# Fitting an antibody to a PqqD family protein

The target is a PqqD family protein from the Bacillus cereus group, possibly a single domain of it, and the binder is an antibody Fv.

Target sequence: MIIRQNDMVSSTIHDEEVVLLDMSKEIYYGLEGATMLLWNELSDGPVDTIKILEKWKSKYDHSEEEVEHIFSQSLHELTSRDLVVIDT

Starting design: VH: EVQLVQSGAEVKKPGSSVKVSCKASGGSFSSFIISWVRQAPGQGLEWMGGYFLGMDVKNYAQKFQGRVTITADESTSTAYMELSSLRSEDTAVYYCARLEMKPSSSKGLLSLYILYWGQGTLVTVSS VL: DIQMTQSPSSLSASVGDRVTITCRASQSIETIVNWYQQKPGKAPKLLIYDASSLQSGVPSRFSGSGSGTDFTLTISSLQPEDFATYYCQQSLTRRLTFGQGTKLEIK

All structures and binding changes here are computed from predicted interfaces, not measured. H: and L: mark the antibody's heavy and light chains, each numbered sequentially, and unprefixed residues belong to the target.

The starting antibody lies across the target's strands. In CDR-H2, H:Met55 covers Ser10 through Thr12 and Val19 through Leu21. CDR-H3 runs along Tyr28, Tyr29 and Gly30, with H:Lys107 forming a salt bridge to Glu77 on a helix. In CDR-L3, L:Arg94 and L:Arg95 both pair with Glu26.

Each trial mutates the best design so far, called the reference, and is compared with it.

## Trial 1: H:Phe52 to His and H:Leu112 to Arg

Both original residues rest against Tyr28, and H:Phe52 also touches Val19. Predicted binding is about the same, so the reference stays.

The histidine hydrogen bonds to Tyr28 but leaves Val19, while the arginine keeps its place against Tyr28. The polar gain may offset the lost packing.

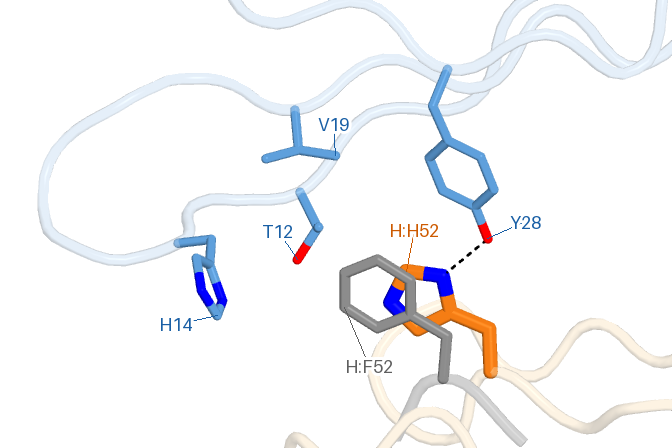
H:Phe52 to His near Val19 and Tyr28, with the old side chain gray, the new one orange and target residues blue. The close-ups each come from a single predicted structure, whose polar contacts are dashed; the text follows the consensus of the predictions, so the two can differ.

## Trial 2: H:Met55 to His and H:Val57 to Tyr

H:Met55 spans two strands, and H:Val57 touches Leu21. The modelled interaction gets much weaker, and the pair is dropped.

The histidine hydrogen bonds to Ser10 but gives up Val19, Leu20 and Leu21. The tyrosine contacts Leu21 and Met23. A polar ring may suit this greasy patch less well than flexible methionine, though either mutation could be responsible.

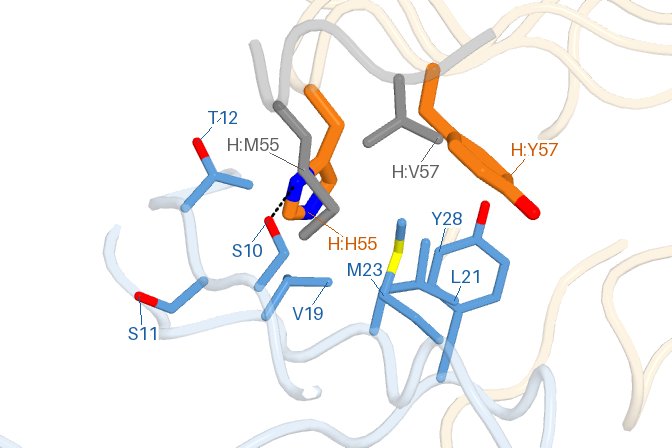
H:Met55 to His and H:Val57 to Tyr, with Ser10, Val19, Leu21 and Met23.

## Trial 3: H:Pro103 to Tyr

This CDR-H3 proline only grazes Glu17. Replacing it is predicted to diminish binding, so it stays.

The tyrosine hydrogen bonds to Glu17 and the Leu31 backbone and lies against Gly30 and Glu32. These added contacts do not explain the loss. Proline's rigidity may help shape the loop.

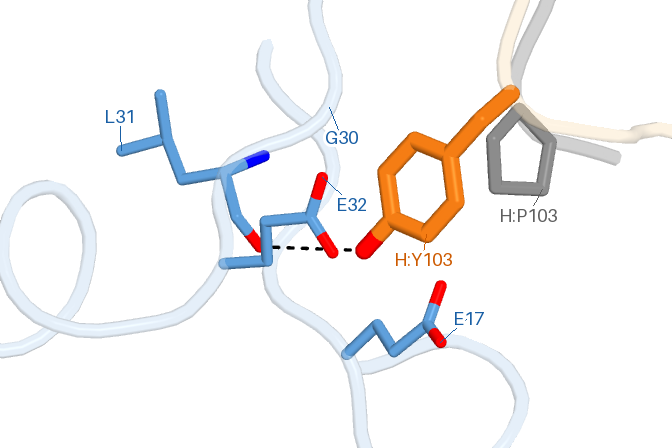
H:Pro103 to Tyr beside Glu17, Gly30, Leu31 and Glu32.

## Trial 4: H:Leu109 to Tyr and H:Leu112 to Ile

These CDR-H3 leucines sit against Tyr29 and Tyr28, respectively. Together the mutations are predicted to boost binding, and both enter the reference.

H:Tyr109 keeps Tyr29 and extends to Ile27, while H:Ile112 still meets Tyr28. The broad aromatic ring may cover the strand better, but its effect cannot be separated from the isoleucine's.

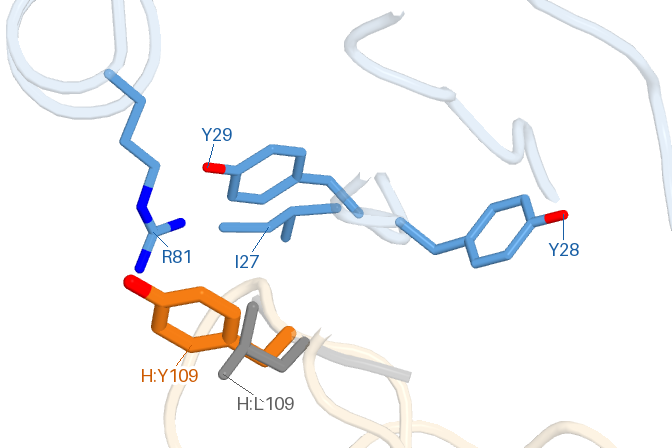
H:Leu109 to Tyr with Ile27, Tyr28, Tyr29 and Arg81.

## Trial 5: H:Gly108 to Leu

H:Gly108 holds Gly30 through a hydrogen bond between backbones. With leucine here, the modelled interaction gets stronger, and the mutation is carried forward.

The backbone bond survives, and the new side chain reaches Leu31, Thr35, Glu77 and Arg81. It probably fills space that glycine left empty between strand and helices. Even charged residues such as glutamate and arginine have hydrocarbon stems for a leucine to lean on.

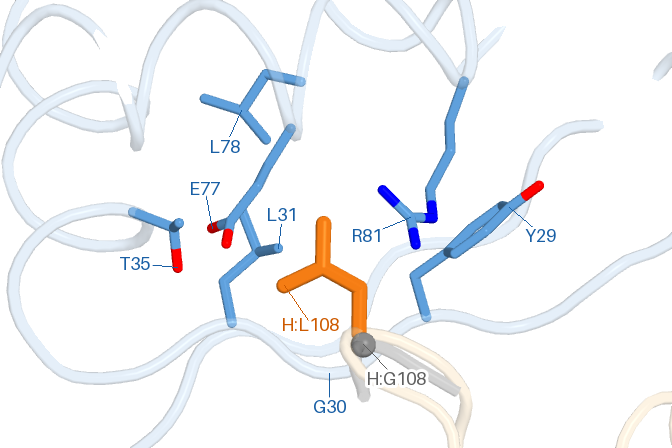
H:Gly108 to Leu among Gly30, Leu31, Thr35, Glu77 and Arg81.

## Trial 6: H:Leu110 to Val and L:Leu92 to Tyr

H:Leu110 contacts Val19, Tyr28, Tyr29 and Gly30, while L:Leu92 in CDR-L3 touches Ile27. The pair is predicted to boost binding and joins the reference.

The smaller valine releases Gly30 but keeps the rest. L:Tyr92 stays on Ile27 and gains a hydrogen bond from its backbone to that of Tyr28. Since that bond uses no side-chain atoms, either mutation may act by letting the loop settle against the strand.

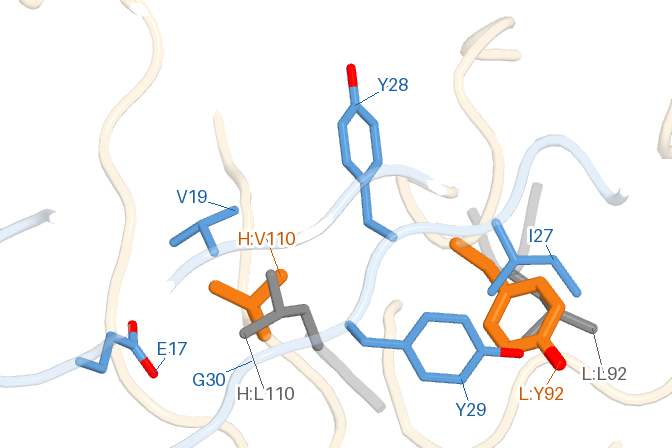
H:Leu110 to Val and L:Leu92 to Tyr, with Val19 and Ile27 through Gly30.

## Trial 7: H:Tyr109 to Ile and L:Arg95 to Gln

H:Tyr109 now rests on Tyr29 alone, and L:Arg95 forms a salt bridge with Glu26. The modelled interaction gets weaker, leaving the reference unchanged.

The isoleucine touches Ile27, Tyr29 and Arg81, but the neutral glutamine hardly reaches Glu26. The lost charge pair is a plausible cause, as is the missing aromatic ring.

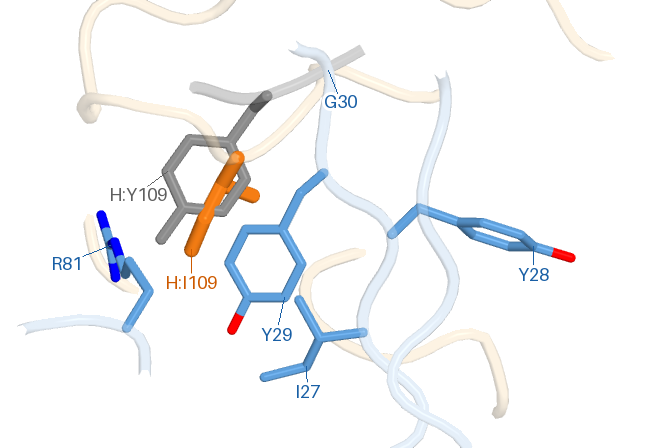
H:Tyr109 to Ile near Ile27, Tyr29 and Arg81.

## Trial 8: H:Val110 to Ser

H:Val110 nestles against Val19, Tyr28 and Tyr29. This single mutation is predicted to diminish binding sharply and is discarded.

Serine hydrogen bonds to the backbones of Tyr28 and Gly30 but loses Val19 and Tyr29, and H:Phe52 also comes off Val19. Hydrogen bonds that merely replace those with water probably cannot repay the lost hydrophobic burial.

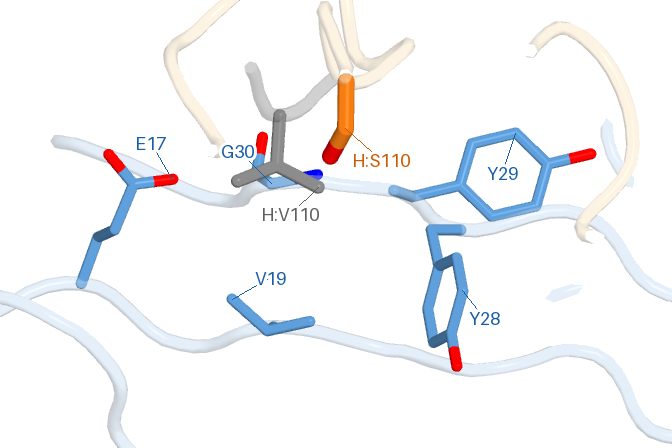
H:Val110 to Ser with Val19, Tyr28, Tyr29 and Gly30.

## Trial 9: L:Tyr92 to Leu and L:Thr93 to Val

L:Tyr92 touches Ile27 and bonds to the Tyr28 backbone, while L:Thr93 only brushes Glu26 through Tyr28. The modelled interaction gets far weaker, and neither mutation is kept.

Leucine retains Ile27 without the backbone bond, and valine meets Glu26. Elsewhere, H:Asn59 loses its hydrogen bond to Tyr28 and H:Val110 leaves Val19. The tyrosine may help seat both chains, although the new valine could also be disruptive.

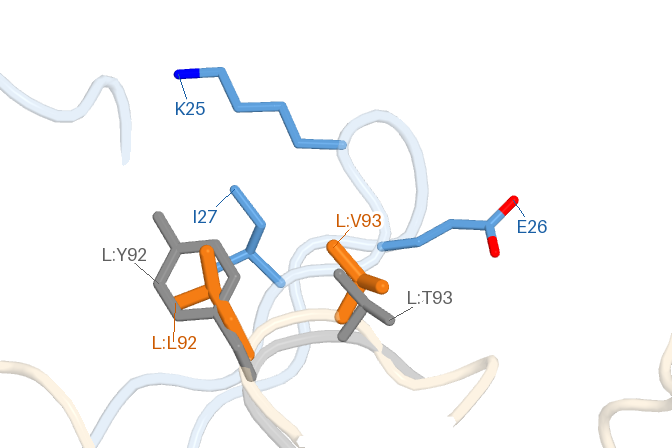
L:Tyr92 to Leu and L:Thr93 to Val beside Lys25, Glu26 and Ile27.

## Trial 10: H:Phe52 to Tyr and H:Pro103 to Ile

In the reference, H:Phe52 contacts Thr12, Val19 and Tyr28, and H:Pro103 lies against Glu17 and Glu32. The mutations are predicted to diminish binding greatly and are set aside.

The isoleucine adds Gly30, but both H:Tyr52 and H:Val110 lose Val19, and the backbone bond from L:Tyr92 disappears. Extra bulk at either site may shift the wider interface.

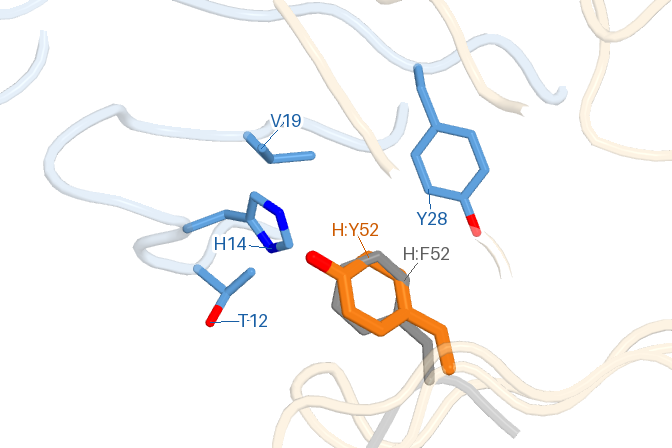
H:Phe52 to Tyr with Thr12, His14, Val19 and Tyr28.

## Trial 11: H:Phe52 to Trp and L:Arg94 to Asn

H:Phe52 sits on Thr12, Val19 and Tyr28. L:Arg94 stretches over Leu21, Met23, Glu26 and Tyr28 and bonds to the Glu26 backbone. The modelled interaction is essentially unchanged, and the reference stands.

Tryptophan keeps the old contacts and adds Leu21, while asparagine loses only Met23. H:Met55 withdraws from Val19 through Leu21, so those contacts appear replaceable, perhaps because the larger ring covers similar ground.

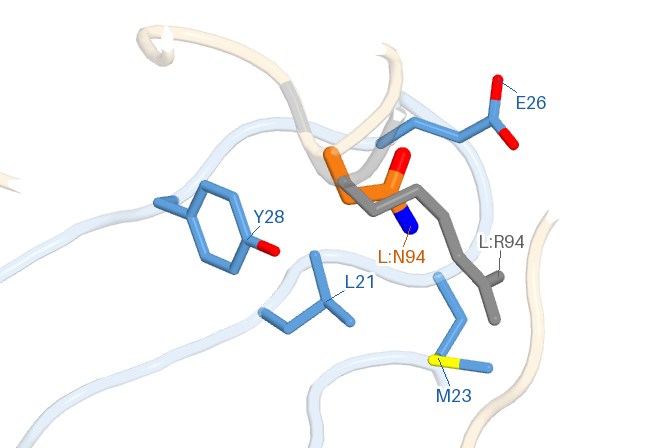
L:Arg94 to Asn near Leu21, Met23, Glu26 and Tyr28.

## Trial 12: H:Gly54 to Ile and H:Tyr109 to Pro

H:Gly54 in CDR-H2 skims Thr12, and H:Tyr109 leans on Tyr29. This pair is predicted to diminish binding and is not adopted.

Isoleucine presses against Thr12 and proline touches Tyr29 and Arg81, but H:Met55 loses Val19 and Leu20. Both mutations restrict the backbone, which may distort either loop.

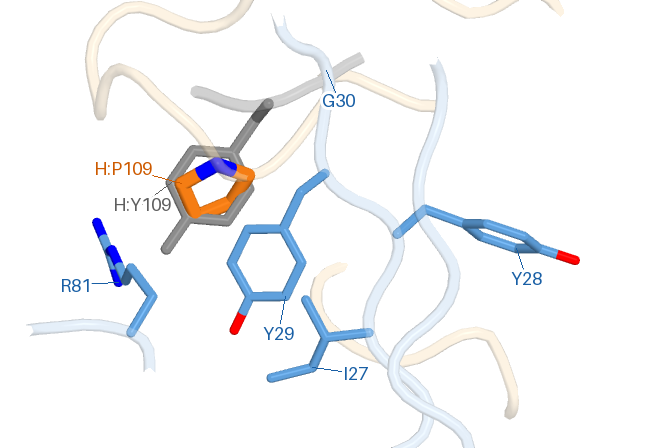
H:Tyr109 to Pro with Ile27, Tyr29 and Arg81.

## Trial 13: H:Phe52 to Leu and H:Val110 to Ile

Both original residues touch Val19 and Tyr28, with H:Phe52 also on Thr12 and H:Val110 on Tyr29. The modelled interaction gets weaker, so both are retained.

The new leucine reaches only Tyr28, whereas the isoleucine keeps valine's contacts and adds Gly30. Losing the ring's coverage seems the likelier cause, though crowding by isoleucine is possible.

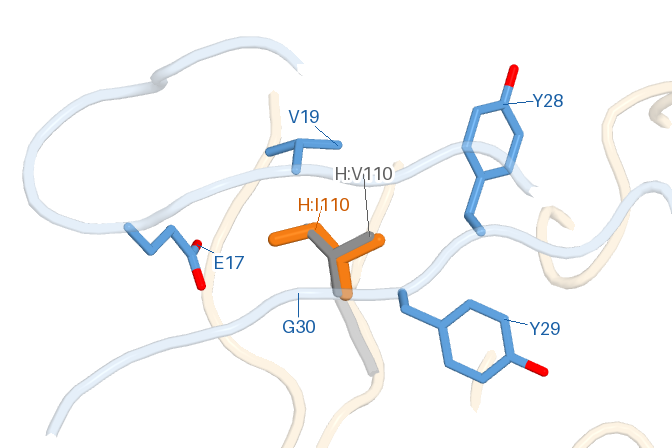
H:Val110 to Ile among Val19, Tyr28, Tyr29 and Gly30.

## Trial 14: H:Leu108 to Lys

H:Leu108 bonds to the Gly30 backbone and fits against Thr35, Glu77 and Arg81. Lysine is predicted to diminish binding, and leucine stays.

The Gly30 bond persists and a backbone hydrogen bond to Arg81 appears, but the side-chain packing is gone. Neighbouring H:Lys107 switches its salt bridge from Glu77 to Glu32. Despite its charged surroundings, this spot seems to prefer a nonpolar occupant.

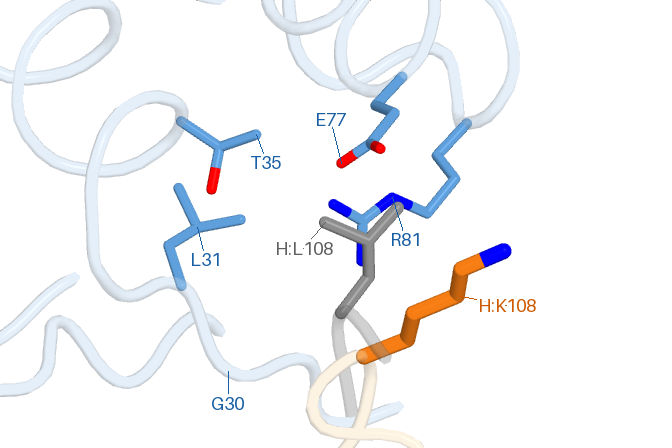
H:Leu108 to Lys with Gly30, Thr35, Glu77 and Arg81.

## Trial 15: H:Asn59 to Asp and L:Arg94 to Tyr

H:Asn59 in CDR-H2 hydrogen bonds to Tyr28, and L:Arg94 covers Leu21, Met23, Glu26 and Tyr28. The modelled interaction gets weaker, and the reference holds.

Aspartate loses the hydrogen bond and puts a negative charge near Glu26. Tyrosine keeps the backbone bond to Glu26 but no longer lies against that residue or Met23. Repulsion and reduced packing may both contribute.

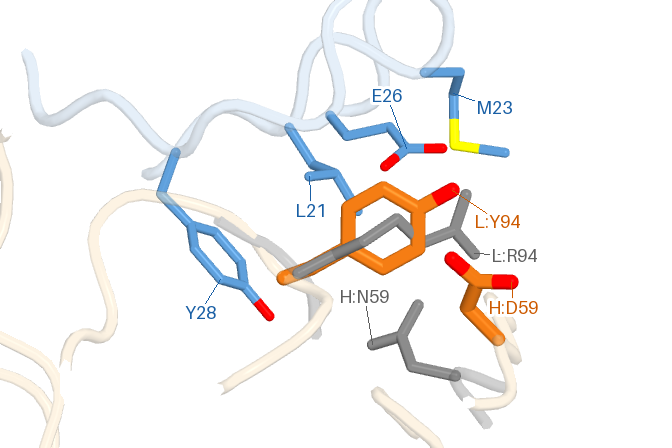
L:Arg94 to Tyr and H:Asn59 to Asp, with Leu21, Met23, Glu26 and Tyr28.

## The final design

The best design comes from trial 6 and carries H:Gly108 to Leu, H:Leu109 to Tyr, H:Leu110 to Val, H:Leu112 to Ile and L:Leu92 to Tyr. Its predicted binding is far stronger than the starting design's, and its interface is modelled with confidence.

Final sequences: VH: EVQLVQSGAEVKKPGSSVKVSCKASGGSFSSFIISWVRQAPGQGLEWMGGYFLGMDVKNYAQKFQGRVTITADESTSTAYMELSSLRSEDTAVYYCARLEMKPSSSKLYVSIYILYWGQGTLVTVSS VL: DIQMTQSPSSLSASVGDRVTITCRASQSIETIVNWYQQKPGKAPKLLIYDASSLQSGVPSRFSGSGSGTDFTLTISSLQPEDFATYYCQQSYTRRLTFGQGTKLEIK

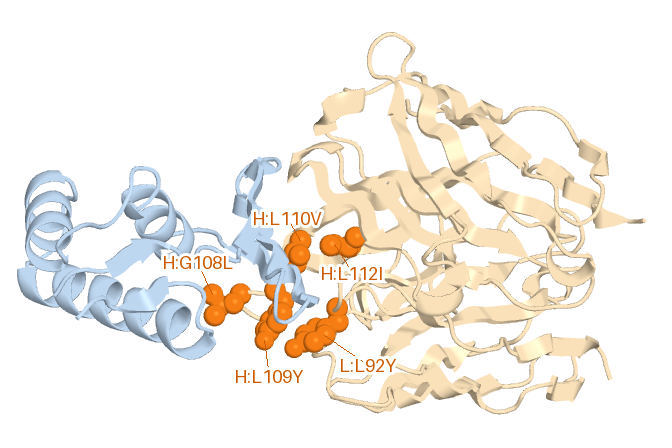
The final complex, with the target pale blue, the binder pale orange and side chains that differ from the start as orange spheres.

## What this target wants from a binder

The predictions favor hydrophobic cover over Val19, Tyr28 and Tyr29, with a compact nonpolar residue at H:110, an aromatic one at H:52 and flexible H:Met55 on the adjoining strands. They also favor leucine at H:108, reaching toward the helices. Single mutations support the choices at H:108 and H:110, whereas H:Tyr109, H:Ile112 and L:Tyr92 were tested only in paired changes.

Around this core, the favored design makes backbone hydrogen bonds from L:Arg94, L:Tyr92 and H:Leu108 to Glu26, Tyr28 and Gly30, respectively. It pairs L:Arg95 with Glu26 and H:Lys107 with Glu77, and keeps neutral H:Asn59 beside Tyr28.

The predictions argue against a small polar residue at H:110, lysine at H:108 and bulky replacements for H:Pro103, and more tentatively against negative charge near Glu26. On this modelled surface, preserving nonpolar packing and loop shape appears to matter more than adding side-chain hydrogen bonds.